# Fitting an antibody Fv to a GIY-YIG nuclease family protein

A site that mixes exposed hydrocarbon with charged and polar groups poses a double problem: a binder must cover the greasy parts without leaving the polar ones stripped of water and short of partners. The target here, a GIY-YIG nuclease family protein from Neobacillus, presented such a surface across its helices, strands and loops.

Target sequence: MSNSFGNIDNIPSRDLPKKPGVYLLHDKKTGWIYVGGTKNIRSRISVHRSLLHRKKHTNNQLQKAYDKGELFVYVLVVLPSTETKTRIEEIEGYFIKAIPTLFAIDSINLRCND

Starting Fv: VH: QVQLQQSGAELMKPGASVKISCKATGYTFTSSTMAWVKQRPGHGLEWIGEITPIINLLNYNEKFKGKATFTADTSSNTAYMQLSSLTSEDSAVYYCARQPLMYTYFDYWGQGTTLTVSS VL: DIQMTQTTSSLSASLGDRVTISCRASQDVGSSLNWYQQKPDGTVKLLIYYASNLQSGVPSRFSGSGSGTDYSLTISNLEQEDIATYFCQQRWDYLSTFGGGTKLEIK

Backbone model:
Amino acid sequence: MSNSFGNIDNIPSRDLPKKPGVYLLHDKKTGWIYVGGTKNIRSRISVHRSLLHRKKHTNNQLQKAYDKGELFVYVLVVLPSTETKTRIEEIEGYFIKAIPTLFAIDSINLRCND
Amino acid sequence: QVQLQQSGAELMKPGASVKISCKATGYTFTSSTMAWVKQRPGHGLEWIGEITPIINLLNYNEKFKGKATFTADTSSNTAYMQLSSLTSEDSAVYYCARQPLMYTYFDYWGQGTTLTVSS
Amino acid sequence: DIQMTQTTSSLSASLGDRVTISCRASQDVGSSLNWYQQKPDGTVKLLIYYASNLQSGVPSRFSGSGSGTDYSLTISNLEQEDIATYFCQQRWDYLSTFGGGTKLEIK
Repeated sequence: MSNSFGNIDNIPSRDLPKKPGVYLLHDKKTGWIYVGGTKNIRSRISVHRSLLHRKKHTNNQLQKAYDKGELFVYVLVVLPSTETKTRIEEIEGYFIKAIPTLFAIDSINLRCND
Repeated sequence: QVQLQQSGAELMKPGASVKISCKATGYTFTSSTMAWVKQRPGHGLEWIGEITPIINLLNYNEKFKGKATFTADTSSNTAYMQLSSLTSEDSAVYYCARQPLMYTYFDYWGQGTTLTVSS
Repeated sequence: DIQMTQTTSSLSASLGDRVTISCRASQDVGSSLNWYQQKPDGTVKLLIYYASNLQSGVPSRFSGSGSGTDYSLTISNLEQEDIATYFCQQRWDYLSTFGGGTKLEIK
């Protein structure tokens, strides 16, 4: 299934929007997922990639997934440029809360970031 | 198989309101977003907005704020769009379309609902 | 707002032809570009997503290409059932927009 922007190392920066939104990083090997919200998807993914490449990421599960070469990027929603940080964090929280229910039904073994 | 079944054609007078339904079958209703699209002759396709039922997230094209209102009933797997204060400009075919979560495309569309607004 | 332009509103071709339909975005849409087919009866189907990925169940004679601002849908070996209007769509921005459509007719 090739329905992602691709492996985090291989995505051209220009393919990611400079927009607020909620994104998802998927460890395809274990099914684990990380959900994040940001004012700028392109910048946030770039920061993740830089930290992961330098082995400086503070999230151990993300670093482990990246080191195995199995970390893939998805955009869950793109939001208006006027969207507030507080609202983006609220929407992110709704996705995190809903994900176990969503993916248990679809037989996908996904785990959210904690 | 995924199917989106829309309510039937509507003939309405200016100033009225109408509610168009879109019943989903063949997939988990809460695992996707439902979009609404307007088509007038000579104007192509226009995205009205969308609802993501599991989180009750409503996104509207600014042009349609105040005109369109989205709701969803997860017990009947049905999405609704209400159009208010109808004018002849609202005469169009309206589609619902599914966007699976984690993707940005509309993979299944309803059959369309024709709305005619005339005096 | 991102404007999507399909400069050819109508196109005539013969059975068996190769047809290319163009779509231009007013700015880079990062390959977040989809193609849809609308049959004369109003039925709409997804053909291509993310510029070049063929949707399941769509004949392999359909292909998509392009990047940045310029995108194309190609139909090889044109068949009678391909009579339809074809729309591109960007999902790069919050406000999704469609091209004006290209109506394909058989000579």

All structures and binding outcomes were computed, and none was measured. The prefixes H: and L: mark the binder's heavy and light chains, and unprefixed residues belong to the target. Numbering is sequential along each chain. Each variant was made from the best design so far, called the reference, and compared with it.

## CDR-H2 and CDR-L3

H:threonine 52 to valine changed a CDR-H2 residue that had no consistent contact with the target. The predicted outcome for engagement was an improvement. H:Val52 just grazed target Phe95. Valine has nearly the shape of threonine, with a methyl in place of the hydroxyl, which probably suited the aromatic neighbor better. This variant became the reference.

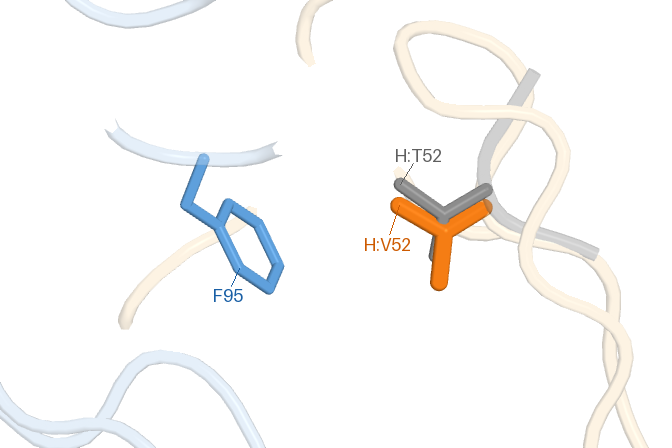
H:threonine 52 to valine beside target Phe95, with the old side chain in gray, the new one in orange and the target in blue. The close-ups each come from a single predicted structure, whose polar contacts are dashed; the description keeps to bonds found in a majority of the models.

L:tyrosine 94 to tryptophan enlarged a CDR-L3 ring that rested on target Val78, Leu79 and Pro80. The computed affinity, set against the reference, came out far behind. The variant could not be placed reliably, so its contacts were unknown. The fused rings may have been too bulky where this target strand runs into a loop. Tyrosine stayed.

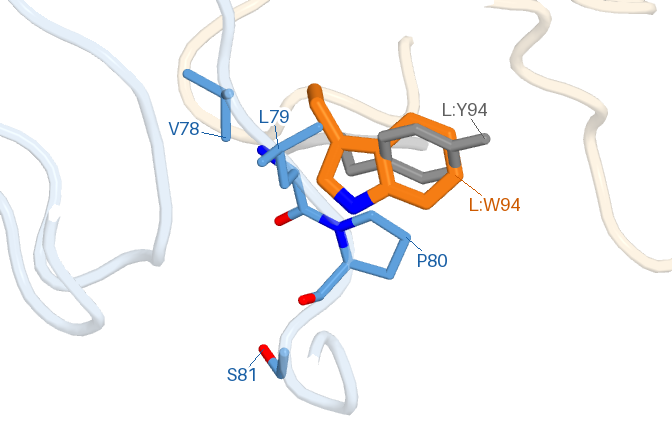
L:tyrosine 94 to tryptophan, overlaid on the reference pose, with target Val78, Leu79 and Pro80.

H:isoleucine 55 to leucine altered a CDR-H2 side chain lying against target Tyr94 and Phe95. In the prediction, the change seemed strongly unfavorable to binding, and it was dropped. No dependable binding arrangement emerged. Since these isomers differ in where they branch, the aromatic face of the target helix probably required a particular shape as well as hydrophobicity.

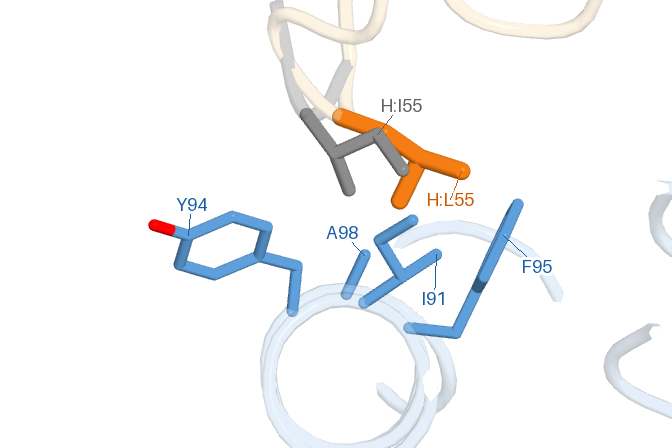
H:isoleucine 55 to leucine, overlaid on the reference pose, with target Ile91, Tyr94, Phe95 and Ala98.

H:leucine 57 to phenylalanine put a ring where leucine had touched target Ile91. The modelled effect on binding was sharply unfavorable, so leucine remained. The geometry of the complex became uncertain, perhaps because a broad, rigid ring could not settle into the space used by a smaller aliphatic group.

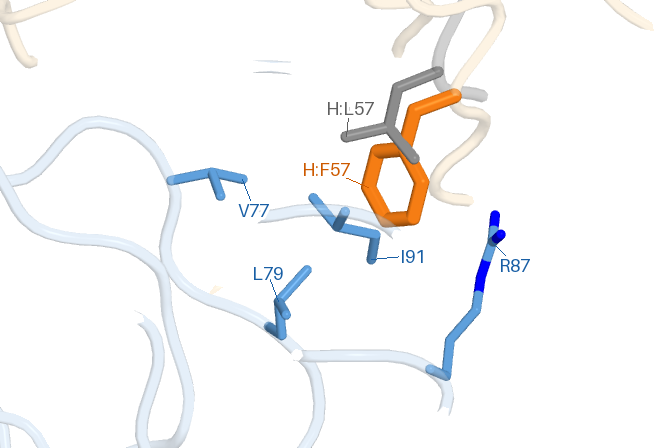
H:leucine 57 to phenylalanine, with target Val77, Leu79, Arg87 and Ile91.

H:isoleucine 54 to asparagine introduced an amide where hydrocarbon had met target Ala98 and Leu102. The expected outcome for engagement was a large loss, and isoleucine was kept. New contacts could not be assigned with confidence. Neither target side chain can form hydrogen bonds, so burying an amide against them would probably cost hydration with little return.

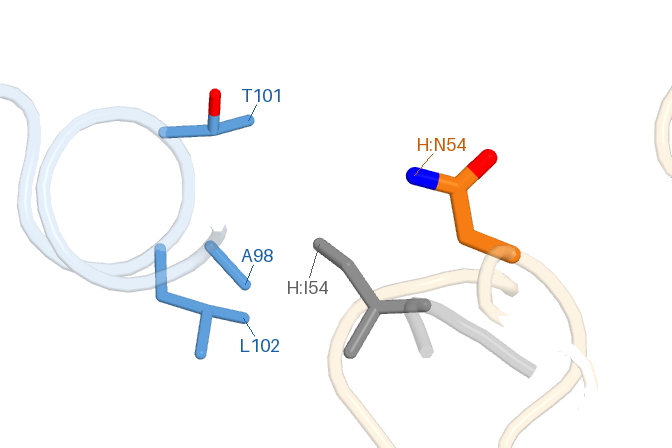
H:isoleucine 54 to asparagine, overlaid on the reference pose, with target Ala98, Thr101 and Leu102.

## The CDR-H3 loop

H:methionine 102 to glutamate placed a charge at a position nestled against target Tyr74, Leu76 and Phe103. Predicted affinity fell far behind that of the reference, which stood. The variant had no well-defined position on the target. A likely cause was the cost of removing water from a carboxylate in a largely nonpolar patch.

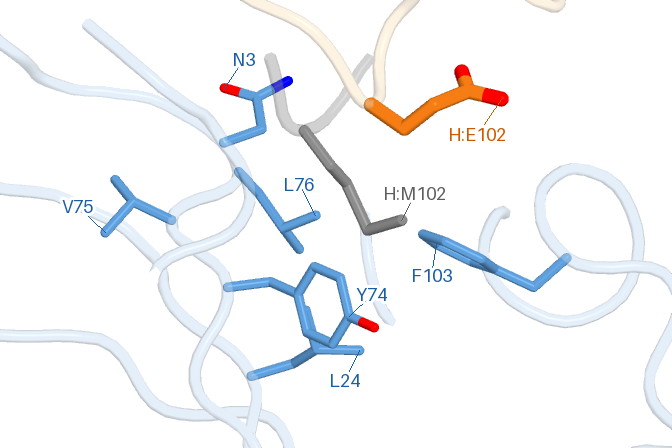
H:methionine 102 to glutamate, with target Leu24, Tyr74, Leu76 and Phe103.

H:methionine 102 to leucine offered a branched hydrocarbon to the same target residues. This change appeared unfavorable to computed binding, though less so than glutamate, and methionine stayed. Again the binding geometry was unresolved. Together, the two variants suggested that the patch favored both nonpolar character and the reach of a flexible, unbranched chain.

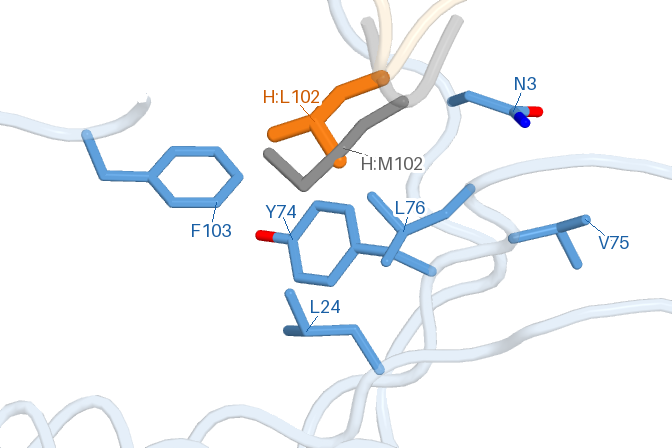
H:methionine 102 to leucine, with target Leu24, Tyr74, Leu76 and Phe103.

H:tyrosine 103 to phenylalanine removed the hydroxyl from a ring leaning on target Asn3. There was essentially no predicted effect on binding. H:Phe103 met the same asparagine, which suggested that the ring supplied the contact. The reference kept tyrosine.

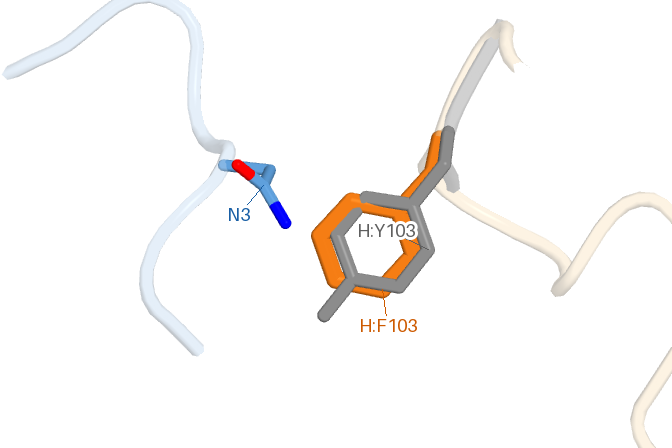
H:tyrosine 103 to phenylalanine beside target Asn3.

## The flanks at CDR-L3 and CDR-H1

L:tryptophan 92 to leucine reduced a CDR-L3 side chain that spanned target Asp15, Leu16 and Pro17. The computed outcome for engagement was a large improvement, and this variant became the reference.

L:Leu92 held on to Leu16 and Pro17 but gave up Asp15, which gained a backbone hydrogen bond with L:Ser31. Elsewhere, L:Asp28 came against target Arg14, and H:Leu57 reached target Val77. Removing the bulky indole may have let the surrounding loops seat more closely, while leucine remained long enough to cover the nonpolar residues.

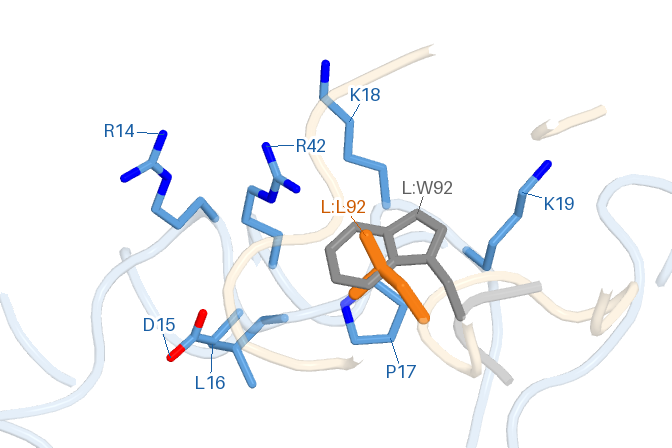
L:tryptophan 92 to leucine, with target Arg14, Asp15, Leu16 and Pro17.

H:threonine 28 to serine removed a methyl in CDR-H1. The threonine had touched target Ile105 in the starting design but had no lasting contact in the current reference. Modelled affinity came out about even. Serine also found no regular partner, so the methyl probably contributed little. Threonine was retained.

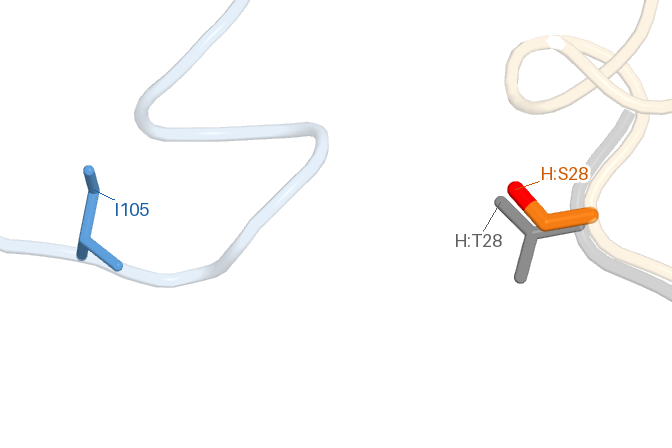
H:threonine 28 to serine, with target Ile105.

L:leucine 92 to valine shortened the side chain covering target Leu16 and Pro17. Placed in the reference, it seemed highly unfavorable to predicted binding, and leucine stayed.

L:Val92 lost steady contact with the target, and the Fv shifted. H:Ile54 left Ala98 for target Tyr94 and Phe95, and H:Ile55 picked up Ile91, while H:Val52 parted from Phe95 and H:Leu57 from Val77. The series suggested a preferred size and shape at this position, with tryptophan too bulky and valine too short to anchor the loop.

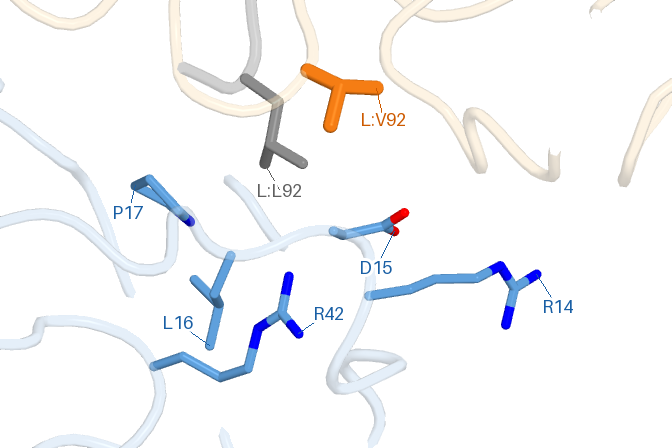
L:leucine 92 to valine, with target Arg14, Asp15, Leu16 and Pro17.

H:threonine 28 to valine exchanged a hydroxyl for a methyl on the unengaged CDR-H1 residue. The computed effect on binding was negligible, and the change was not adopted. H:Val28 did reach target Ile105, but this contact may have been too peripheral to matter.

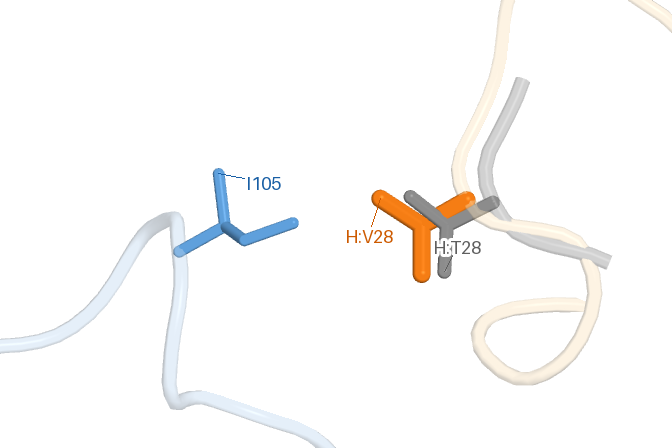
H:threonine 28 to valine, with target Ile105.

H:threonine 28 to tyrosine replaced the same partnerless residue with a large aromatic one. The predicted outcome for engagement was no real change, so threonine remained. H:Tyr28 formed no persistent contact. Tolerance of serine, valine and tyrosine alike suggested a position facing mostly solvent.

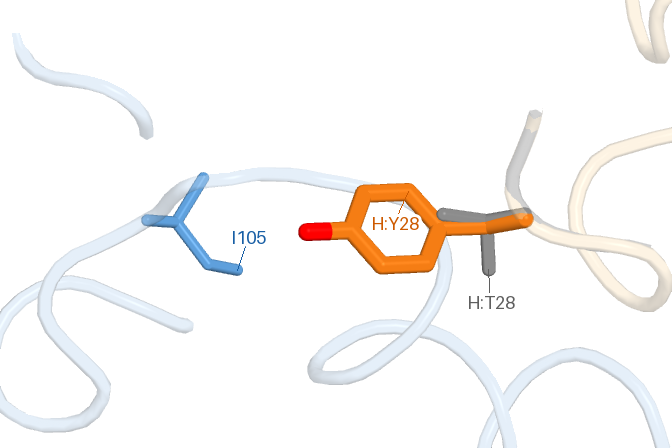
H:threonine 28 to tyrosine, with target Ile105.

## CDR-H3 and the target's N-terminal segment

H:tyrosine 103 to phenylalanine was tried again, now with L:Leu92 present and the tyrosine still resting on target Asn3. Expected affinity came out roughly level with the reference, which was kept. Phenylalanine preserved the contact, so the hydroxyl appeared dispensable in both backgrounds.

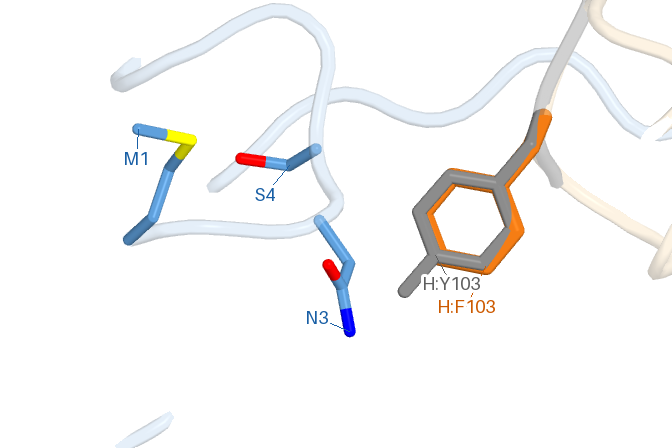
H:tyrosine 103 to phenylalanine, with target Met1, Asn3 and Ser4.

H:threonine 104 to arginine put a long, charged side chain in place of a short one that had no stable target contact. The change seemed favorable to modelled binding and was carried forward.

H:Arg104 lay against target Phe5 and Val75, while H:Leu101 gained contact with Phe95 and H:Met102 with Leu24. Arginine's methylenes can cover nonpolar surface, and its guanidinium group can interact with aromatic rings. No salt bridge appeared for it, so reach and packing were the likelier explanation.

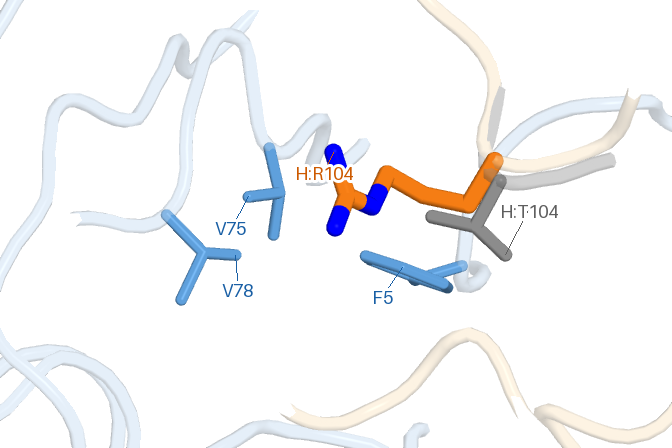
H:threonine 104 to arginine, with target Phe5, Val75 and Val78.

## The whole interface

The best design combined H:threonine 52 to valine, L:tryptophan 92 to leucine and H:threonine 104 to arginine. Its predicted binding was far better than that of the starting Fv, and its interface was modelled with confidence.

Final Fv: VH: QVQLQQSGAELMKPGASVKISCKATGYTFTSSTMAWVKQRPGHGLEWIGEIVPIINLLNYNEKFKGKATFTADTSSNTAYMQLSSLTSEDSAVYYCARQPLMYRYFDYWGQGTTLTVSS VL: DIQMTQTTSSLSASLGDRVTISCRASQDVGSSLNWYQQKPDGTVKLLIYYASNLQSGVPSRFSGSGSGTDYSLTISNLEQEDIATYFCQQRLDYLSTFGGGTKLEIK

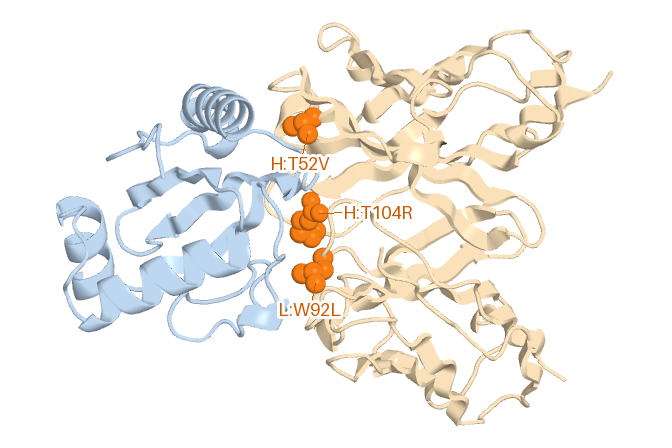
The final complex, with the target in pale blue, the binder in pale orange and the side chains changed from the start as orange spheres.

The predictions favored closely fitted nonpolar side chains along the target helix: H:Val52 and H:Ile55 at Phe95, H:Ile54 at Ala98 and Leu102, and H:Leu57 at Ile91. In CDR-H3 they favored flexible H:Met102 against Leu24, Tyr74 and Phe103, with long H:Arg104 reaching Phe5 and Val75. In the light chain they preferred medium-sized L:Leu92 over Leu16 and Pro17, and the single ring of L:Tyr94 over Val78 to Pro80.

Polar contacts accompanied this packing, including a salt bridge from L:Asp93 to target Lys19 and hydrogen bonds from L:Ser31 to Asp15 and from L:Tyr49 and L:Tyr50 to Asn3, although no variant tested them directly. H:Thr28 tolerated every replacement tried, and H:Tyr103 could spare its hydroxyl.

The predictions argued against an amide in place of H:Ile54, a negative charge or a branch in place of H:Met102, extra bulk at H:Leu57 or L:Tyr94, and a shorter chain at L:Leu92. Even moving the branch of H:Ile55 was costly, so the favored side chains were those that matched this surface in shape as well as hydrophobicity.